# Side-chain changes in a nanobody against a HicB family protein

The target was a HicB family protein: MIEYKGYIGKIEYDPEAKILHGDVINTRDVITFQGTSVAEIEKAFIDSVDDYINWCREENIEPEKPYSGKFNIRISPELHKKIAINAKSLNLSLNTFVEKALQHELASTGI

The starting nanobody, numbered sequentially like the target, was: EVQLVESGGGVVQPGGSLRLSCAASGFSLANTPVYWYRQAAGIERELIASIRSPGRKHYVKSVKGRFTISRDNSENTMYLQMNSLRAEDTGLYYCATGPYMSSHEPRPKHWGQGTLVTVSS

Co-folded model of the target and the binder:
């Protein structure tokens, strides 16, 4: 995967079109790009992201901020203490402990 | 140079069917958002059907159940199958595409020149 301005692009080969194509995977907005070589598609990715941002600016629309994997949450002080203690006892960072818990919750809901 | 060329428009009686085609050159329609718009006389161009991504089709209420958007990647062509046509379906039909689509509102970058559909008895 490739990254530009926080947007993460995934590239695939399309055998019917005989072209490399890609899409940004960390936005709800659809941003696509294509090329016939590695150099072409990497340039197309940069160009599509820049065109998308410029288009939003021209329309007075805020470009979607890509999901970075970083966000702030507020939890009870009691829960904070419990997860910090349990993460340390498992030899995990707090971030790793929380990420595993979130993955488990998504799996239990069928996501 | 990107070009979109519509065809398949014509005169048809109410209740009839037409299939519009839009052939693309200079740009692959695979995995990109694709759209059909129509414009009746004196009215702004309106989106009627789209493919946002593979398997994600959308239709406005006035055409849902009667029109079908599709895409053939091997021919680099999109289609609009229009069934059960009504007089209010009369207008210029435009295909459109672009590399990006907002989750709230589409903004095509490339447009065809339009094909006329006339529904009259």
């Amino acid at each position: 995967m490739i990254e530009y301005k926080g947007y993460i692009g995934k590239i695939e080969y399309d055998p019917e079109a005989k072209i490399l194509h890609g899409d940004v995977i960390n936005t709800r907005d659809v941003i696509t790009f294509q090329g016939t070589s590695v150099a072409e598609i990497e340039k197309a990715f940069i160009d599509s992201v820049d065109d998308y941002i410029n288009w939003c600016r021209e329309e007075n629309i805020e470009p979607e901020k890509p999901y970075s994997g970083k966000f702030n949450i507020r939890i009870s002080p009691e829960l904070h203490k419990k997860i910090a203690i349990n993460a340390k006892s498992l030899n995990l960072s707090l971030n790793t402990f929380v990420e595993k818990a979130l993955q488990h919750e998504l799996a239990s809901t069928g996501i | 140079e990107v070009q979109l060329v519509e065809s398949g428009g014509g005169v048809v009686q109410p209740g009839g069917s037409l299939r519009l085609s839009c052939a693309a050159s200079g740009f692959s329609l695979a995995n990109t958002p694709v759209y059909w718009y129509r414009q009746a006389a004196g009215i702004e161009r309106e989106l009627i059907a789209s493919i946002r991504s593979p398997g994600r089709k959308h239709y406005v209420k006035s055409v849902k159940g009667r029109f079908t958007i599709s895409r053939d990647n091997s021919e680099n062509t999109m289609y609009l199958q229009m069934n059960s046509l009504r007089a209010e379906d009369t207008g210029l039909y435009y295909c459109a595409t672009g590399p990006y689509m907002s989750s709230h509102e589409p903004r095509p970058k490339h447009w065809g020149q339009g094909t006329l559909v006339t529904v009259s008895s």

All structures and outcomes described here were computed predictions, not experimental measurements.

## Round 1: F27G and S28L

The starting design served as the first reference. In its CDR1, Phe27 rested against target Gln34, and the Ser28 backbone hydrogen-bonded to the same residue. With F27G and S28L, predicted affinity decreased, and the reference was kept. The variant could not be placed reliably, leaving the cause open.

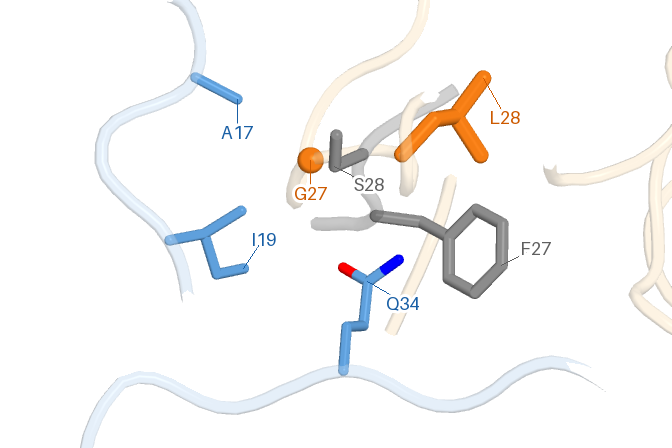
F27G and S28L overlaid on the reference pose near target Ala17, Ile19 and Gln34, with old side chains gray, new ones orange and target residues blue. Throughout, dashed lines are the polar contacts of just the one model drawn; the discussion ignores those that don't recur across predictions.

## Round 2: S102P and S103G

In CDR3, Ser102 lay against target Trp55, and the Ser103 backbone hydrogen-bonded to target Asp29. S102P with S103G was predicted to leave the nanobody less able to bind and was dropped. No dependable pose emerged, although proline may have restricted the loop unfavorably.

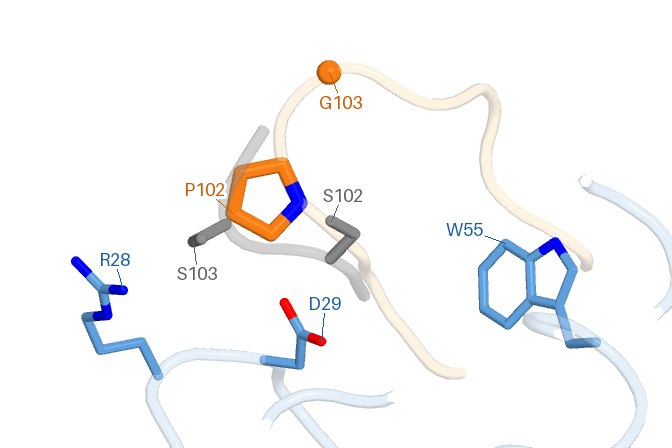
S102P and S103G near target Arg28, Asp29 and Trp55.

## Round 3: P99A and S103P

The backbones of CDR3 residues Pro99 and Ser103 hydrogen-bonded to target Thr32 and Asp29, respectively. Applied to the reference, P99A and S103P disfavored predicted binding and were discarded. The pose was uncertain, but relocating a proline could have distorted the backbone that made these bonds.

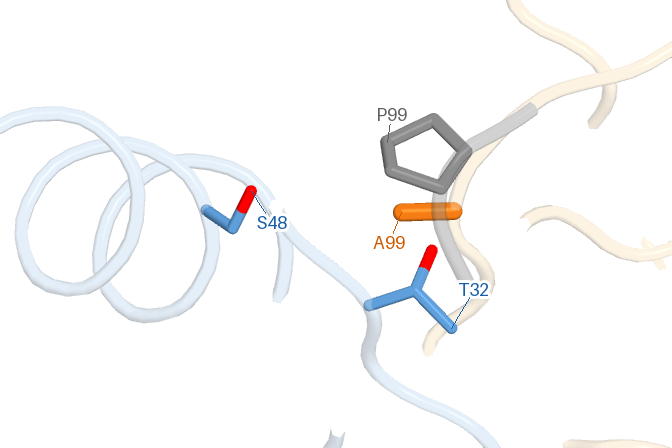
P99A overlaid on the reference pose near target Thr32 and Ser48.

## Round 4: R107S and K109F

Further along CDR3, Arg107 leaned on target Trp55 and formed a salt bridge with target Glu59, while Lys109 paired with target Asp51. With R107S and K109F, computed affinity fell, so the reference stood. No trustworthy structure resulted, but losing two positive charges beside an acidic helix was a plausible cause.

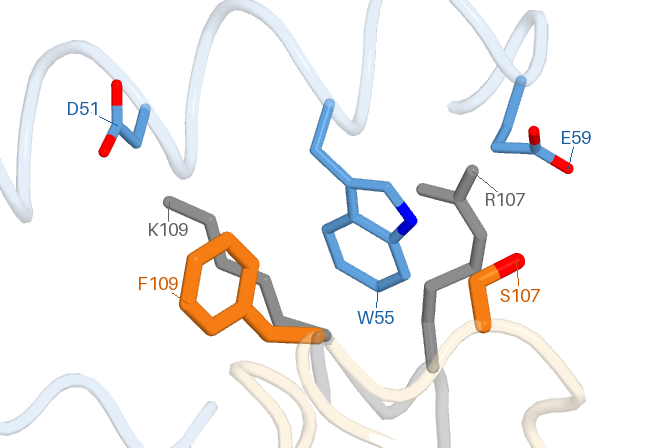
R107S and K109F overlaid on the reference pose near target Asp51, Trp55 and Glu59.

## Round 5: N31H and S103G

Asn31 in CDR1 packed against and hydrogen-bonded to target His21, while the binder's Ser103 backbone bonded to target Asp29. N31H with S103G was predicted to leave the nanobody better able to bind, and this variant became the reference.

His31 stayed against target His21 but now hydrogen-bonded to target Asp14. Gly103 only grazed target Asp29, which gained a bond from binder Ser102 instead. The imidazole may have suited its site by combining a flat packing surface with a hydrogen-bond donor, though neither change was tested alone.

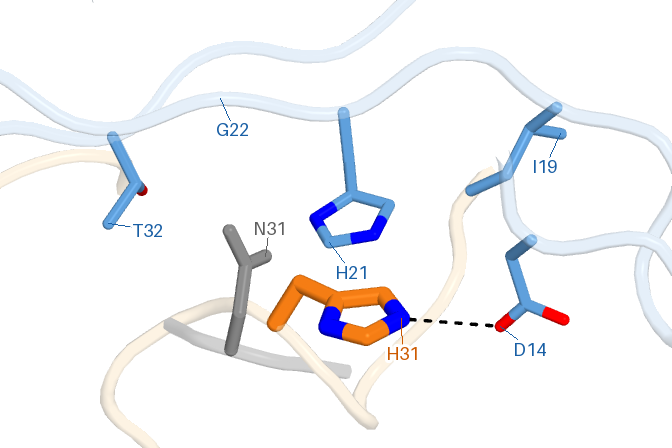
N31H near target Asp14, Ile19 and His21.

## Round 6: H31K and P99A

Binder His31 engaged target Asp14 and His21, and binder Pro99 paired backbones with target Thr32. Introducing H31K and P99A disfavored modelled binding, and neither was kept.

The pose shifted. Lys31 still met target His21 but lost the Asp14 bond, and Ala99 no longer bonded to target Thr32. Binder Tyr100 left target Ile31, Asp51 and Tyr52 and gained a backbone bond to Val30, while binder Met101 settled against target Asp29 and Trp55. The new contacts apparently did not repay those lost.

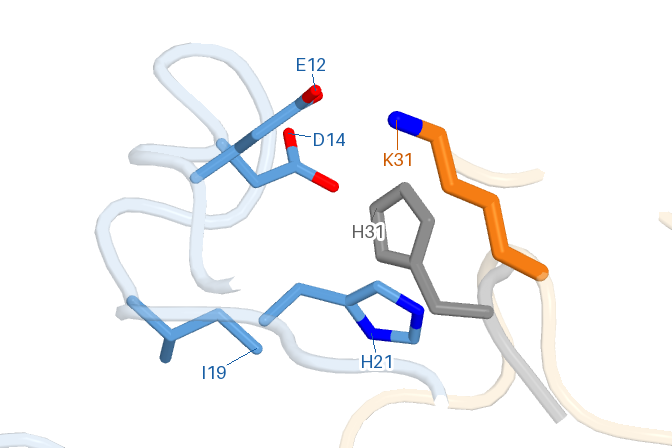
H31K near target Glu12, Asp14, Ile19 and His21.

## Round 7: P33Y and R107A

In the reference, CDR1 Pro33 brushed target Val30 and Thr32, and CDR3 Arg107 lay against target Trp55. With P33Y and R107A, predicted affinity decreased, and the pair was dropped. The binding mode was unresolved; crowding by tyrosine or loss of the arginine's packing could have contributed.

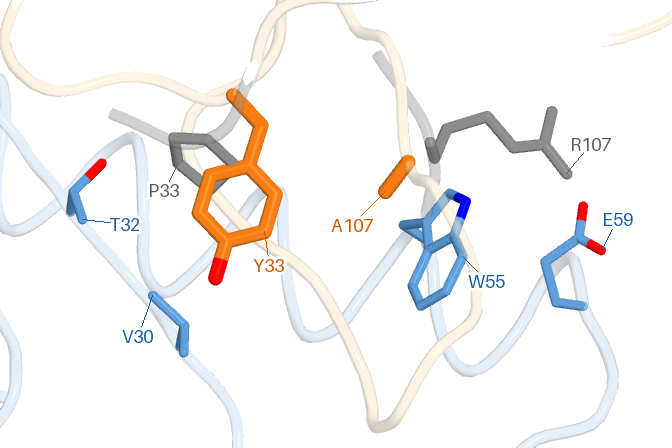
P33Y and R107A near target Val30, Thr32, Trp55 and Glu59.

## Round 8: F27G and G103Y

Binder Phe27 rested on target Gln34, while Gly103 scarcely reached target Asp29. F27G with G103Y was expected to leave the nanobody about as able to bind, so the reference remained. Gly27 gave up most of the Gln34 contact, suggesting that the ring was dispensable here. The Tyr103 backbone bonded to target Asp29 as binder Ser102 released it, perhaps an even exchange.

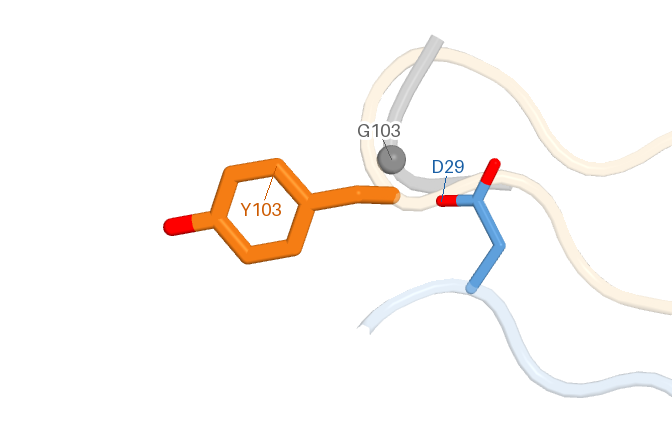
G103Y beside target Asp29.

## Round 9: H31G and M101S

Binder His31 contacted target Asp14 and His21, and Met101 in CDR3 paired backbones with target Val30. Together, H31G and M101S strongly disfavored predicted binding and were rejected. No credible pose was available. Removing the imidazole may have been costly, but a role for the methionine side chain could not be excluded.

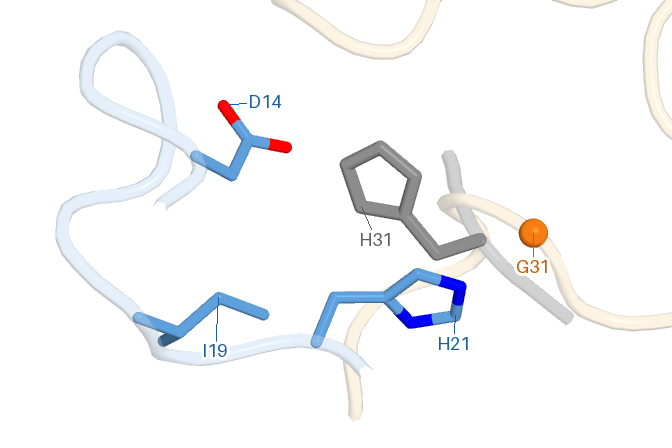
H31G near target Asp14, Ile19 and His21.

## Round 10: T32Y and P99H

The binder's Thr32, in CDR1, lightly touched the target's Thr32, to which binder Pro99 made backbone bonds. With T32Y and P99H, computed affinity fell far below that of the reference, which was retained. The geometry was uncertain, though two larger rings may have crowded the same target strand.

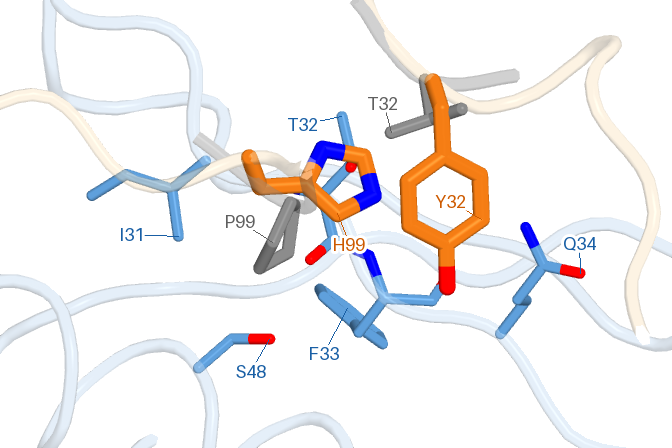
T32Y and P99H overlaid on the reference pose near target Ile31, Thr32, Phe33, Gln34 and Ser48.

## Round 11: R52F and P99H

Arg52 in CDR2 skimmed target Arg28 and Val30, while binder Pro99 bonded to target Thr32. R52F with P99H was predicted to leave the nanobody roughly as able to bind and was not adopted.

Phe52 only brushed target Val30. His99 traded the backbone bonds for packing against target Ile31, Ser48 and Trp55. Binder Tyr100 moved from target Ile31, Asp51 and Tyr52 to Val30, and the Thr32 residues of the two chains hydrogen-bonded. Histidine may thus have partly stood in for the displaced tyrosine. Its tolerance here pointed to T32Y, alone or in combination, as the liability in round 10.

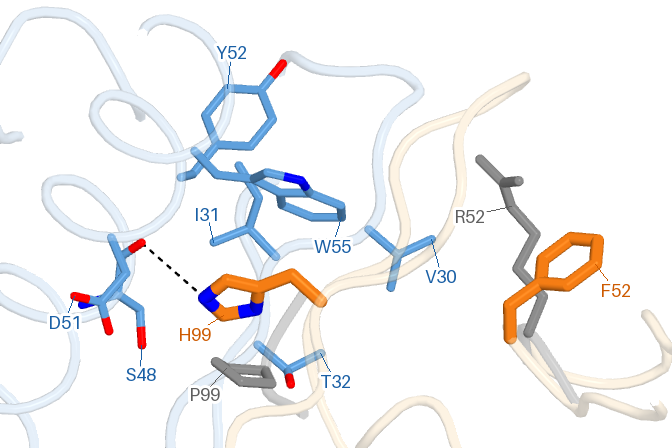
R52F and P99H near target Val30, Ile31, Thr32, Ser48 and Trp55.

## Round 12: T32R and R107T

Binder Thr32 made marginal contact with target Thr32, and binder Arg107 leaned on target Trp55. Applied to the reference, T32R and R107T heavily disfavored modelled binding and were discarded. Without a reliable pose, excess bulk at binder position 32 and lost arginine packing remained only possible explanations.

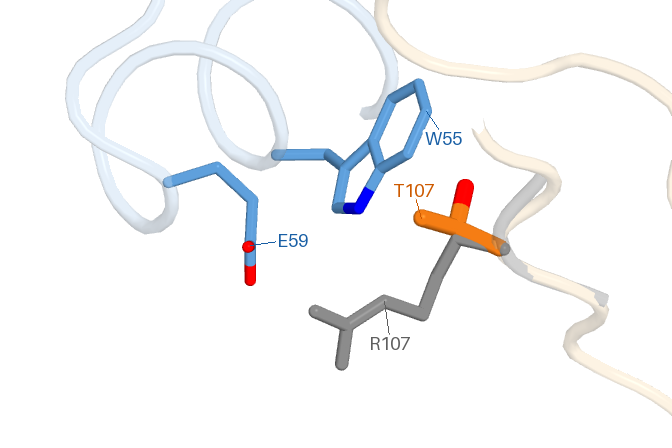
R107T overlaid on the reference pose near target Trp55 and Glu59.

## Round 13: S28L and E105M

The binder's Ser28 backbone bonded to target Gln34, and Glu105 in CDR3 grazed target Trp55. With S28L and E105M, predicted affinity approximately matched that of the reference, which stayed. Leu28 kept the backbone bond and added packing against target Ala17 and Ile19, while Met105 just reached target Trp55 and Ile61. The structure did not explain why this extra nonpolar contact brought no gain.

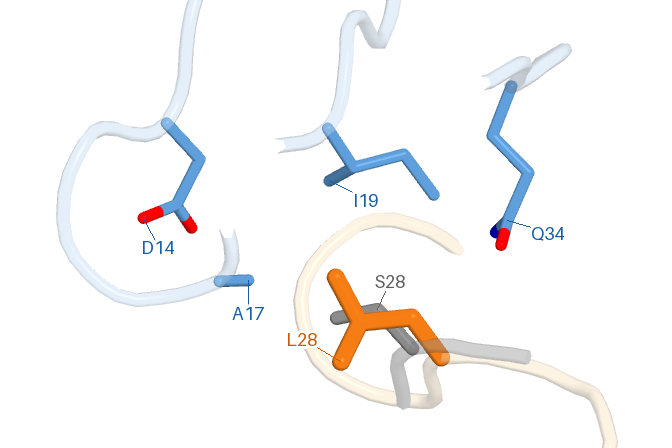
S28L near target Asp14, Ala17, Ile19 and Gln34.

## Round 14: F27H and R52Y

Binder Phe27 lay against target Gln34, and Arg52 lightly touched target Arg28 and Val30. F27H with R52Y was expected to leave the nanobody similarly able to bind and was not carried forward. His27 preserved the packing, and binder Tyr52 only skimmed target Val30, consistent with both positions being peripheral.

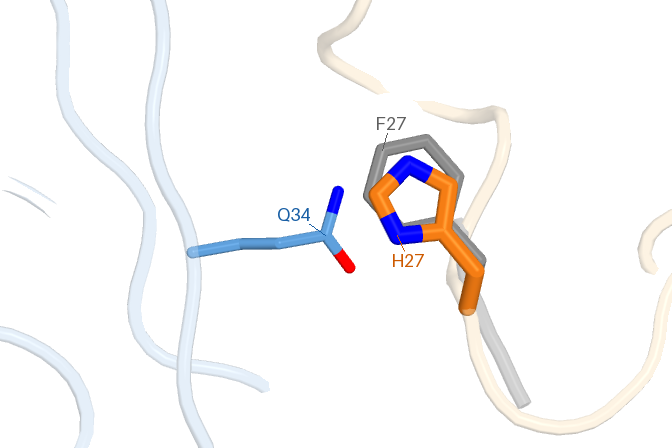
F27H beside target Gln34.

## Round 15: P99A and P106G

In CDR3, Pro99 made backbone bonds to target Thr32, while Pro106 hardly met target Trp55. Applied to the reference, P99A and P106G strongly favored predicted binding, and the variant became the new reference.

Ala99 kept the backbone bonds, Gly106 remained at the edge of target Trp55, and binder Thr32 gained a hydrogen bond to target Thr32. Removing two prolines may have let the loop settle with less strain. Because P99A had also appeared in the poorer variants of rounds 3 and 6, the gain could be assigned only to the pair.

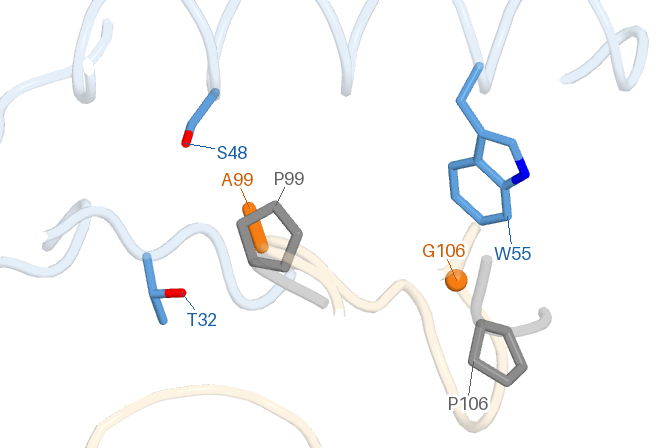
P99A and P106G near target Thr32, Ser48 and Trp55.

## Round 16: F27Y and R107Y

Binder Phe27 still rested on target Gln34, while Arg107 now formed salt bridges with target Asp51 and Glu58 alongside its Trp55 packing. With F27Y and R107Y, predicted affinity decreased, and the reference stood. Both tyrosines preserved the packing, so the lost salt bridges were the likelier cause.

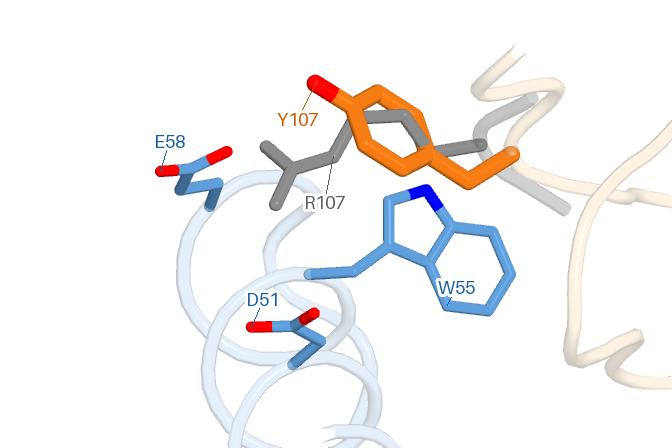
R107Y near target Asp51, Trp55 and Glu58.

## The design carrying N31H, P99A, S103G and P106G

The best design overall came from round 15: EVQLVESGGGVVQPGGSLRLSCAASGFSLAHTPVYWYRQAAGIERELIASIRSPGRKHYVKSVKGRFTISRDNSENTMYLQMNSLRAEDTGLYYCATGAYMSGHEGRPKHWGQGTLVTVSS

Its predicted binding was far better than that of the starting nanobody, and its interface was modelled with moderate confidence.

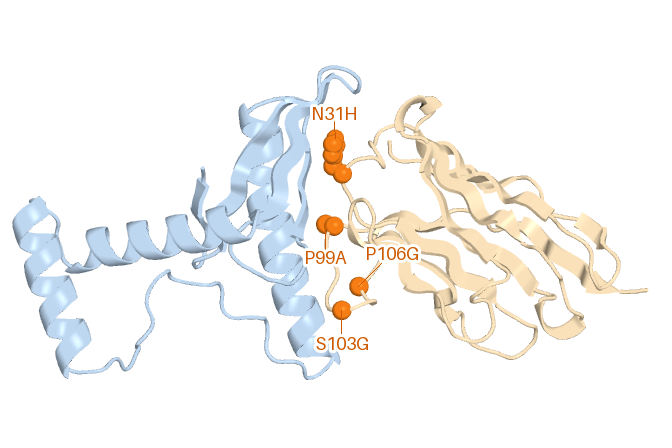
The final complex, with the target pale blue, the binder pale orange and side chains that differ from the start as orange spheres.

## What the predictions favored

The predictions favored a CDR3 whose backbone, at positions 99 and 101, paired with target Thr32 and Val30, and which fared best with Ala99 and Gly106 together. Binder Tyr100, never varied, set its ring against target Ile31, Asp51, Tyr52 and Trp55 and hydrogen-bonded to Asp51. The small, polar Ser102 of the binder bonded to target Asp29.

The target's acidic helix appeared to suit long, positive side chains, with binder Arg107 reaching Asp51, Trp55 and Glu58, and binder Lys109 reaching Asp51. In CDR1, the preferred residues were His31, against target Asp14 and His21, and the compact Thr32, bonded to target Thr32. Binder positions 27, 28, 52, 103 and 105 accepted quite different side chains in at least some combinations.

Since all changes came in pairs, single-residue preferences remained inferences. Within that limit, the predictions argued against replacing binder Arg107, placing lysine or glycine at position 31, adding bulk at position 32, or introducing proline at position 102 or 103.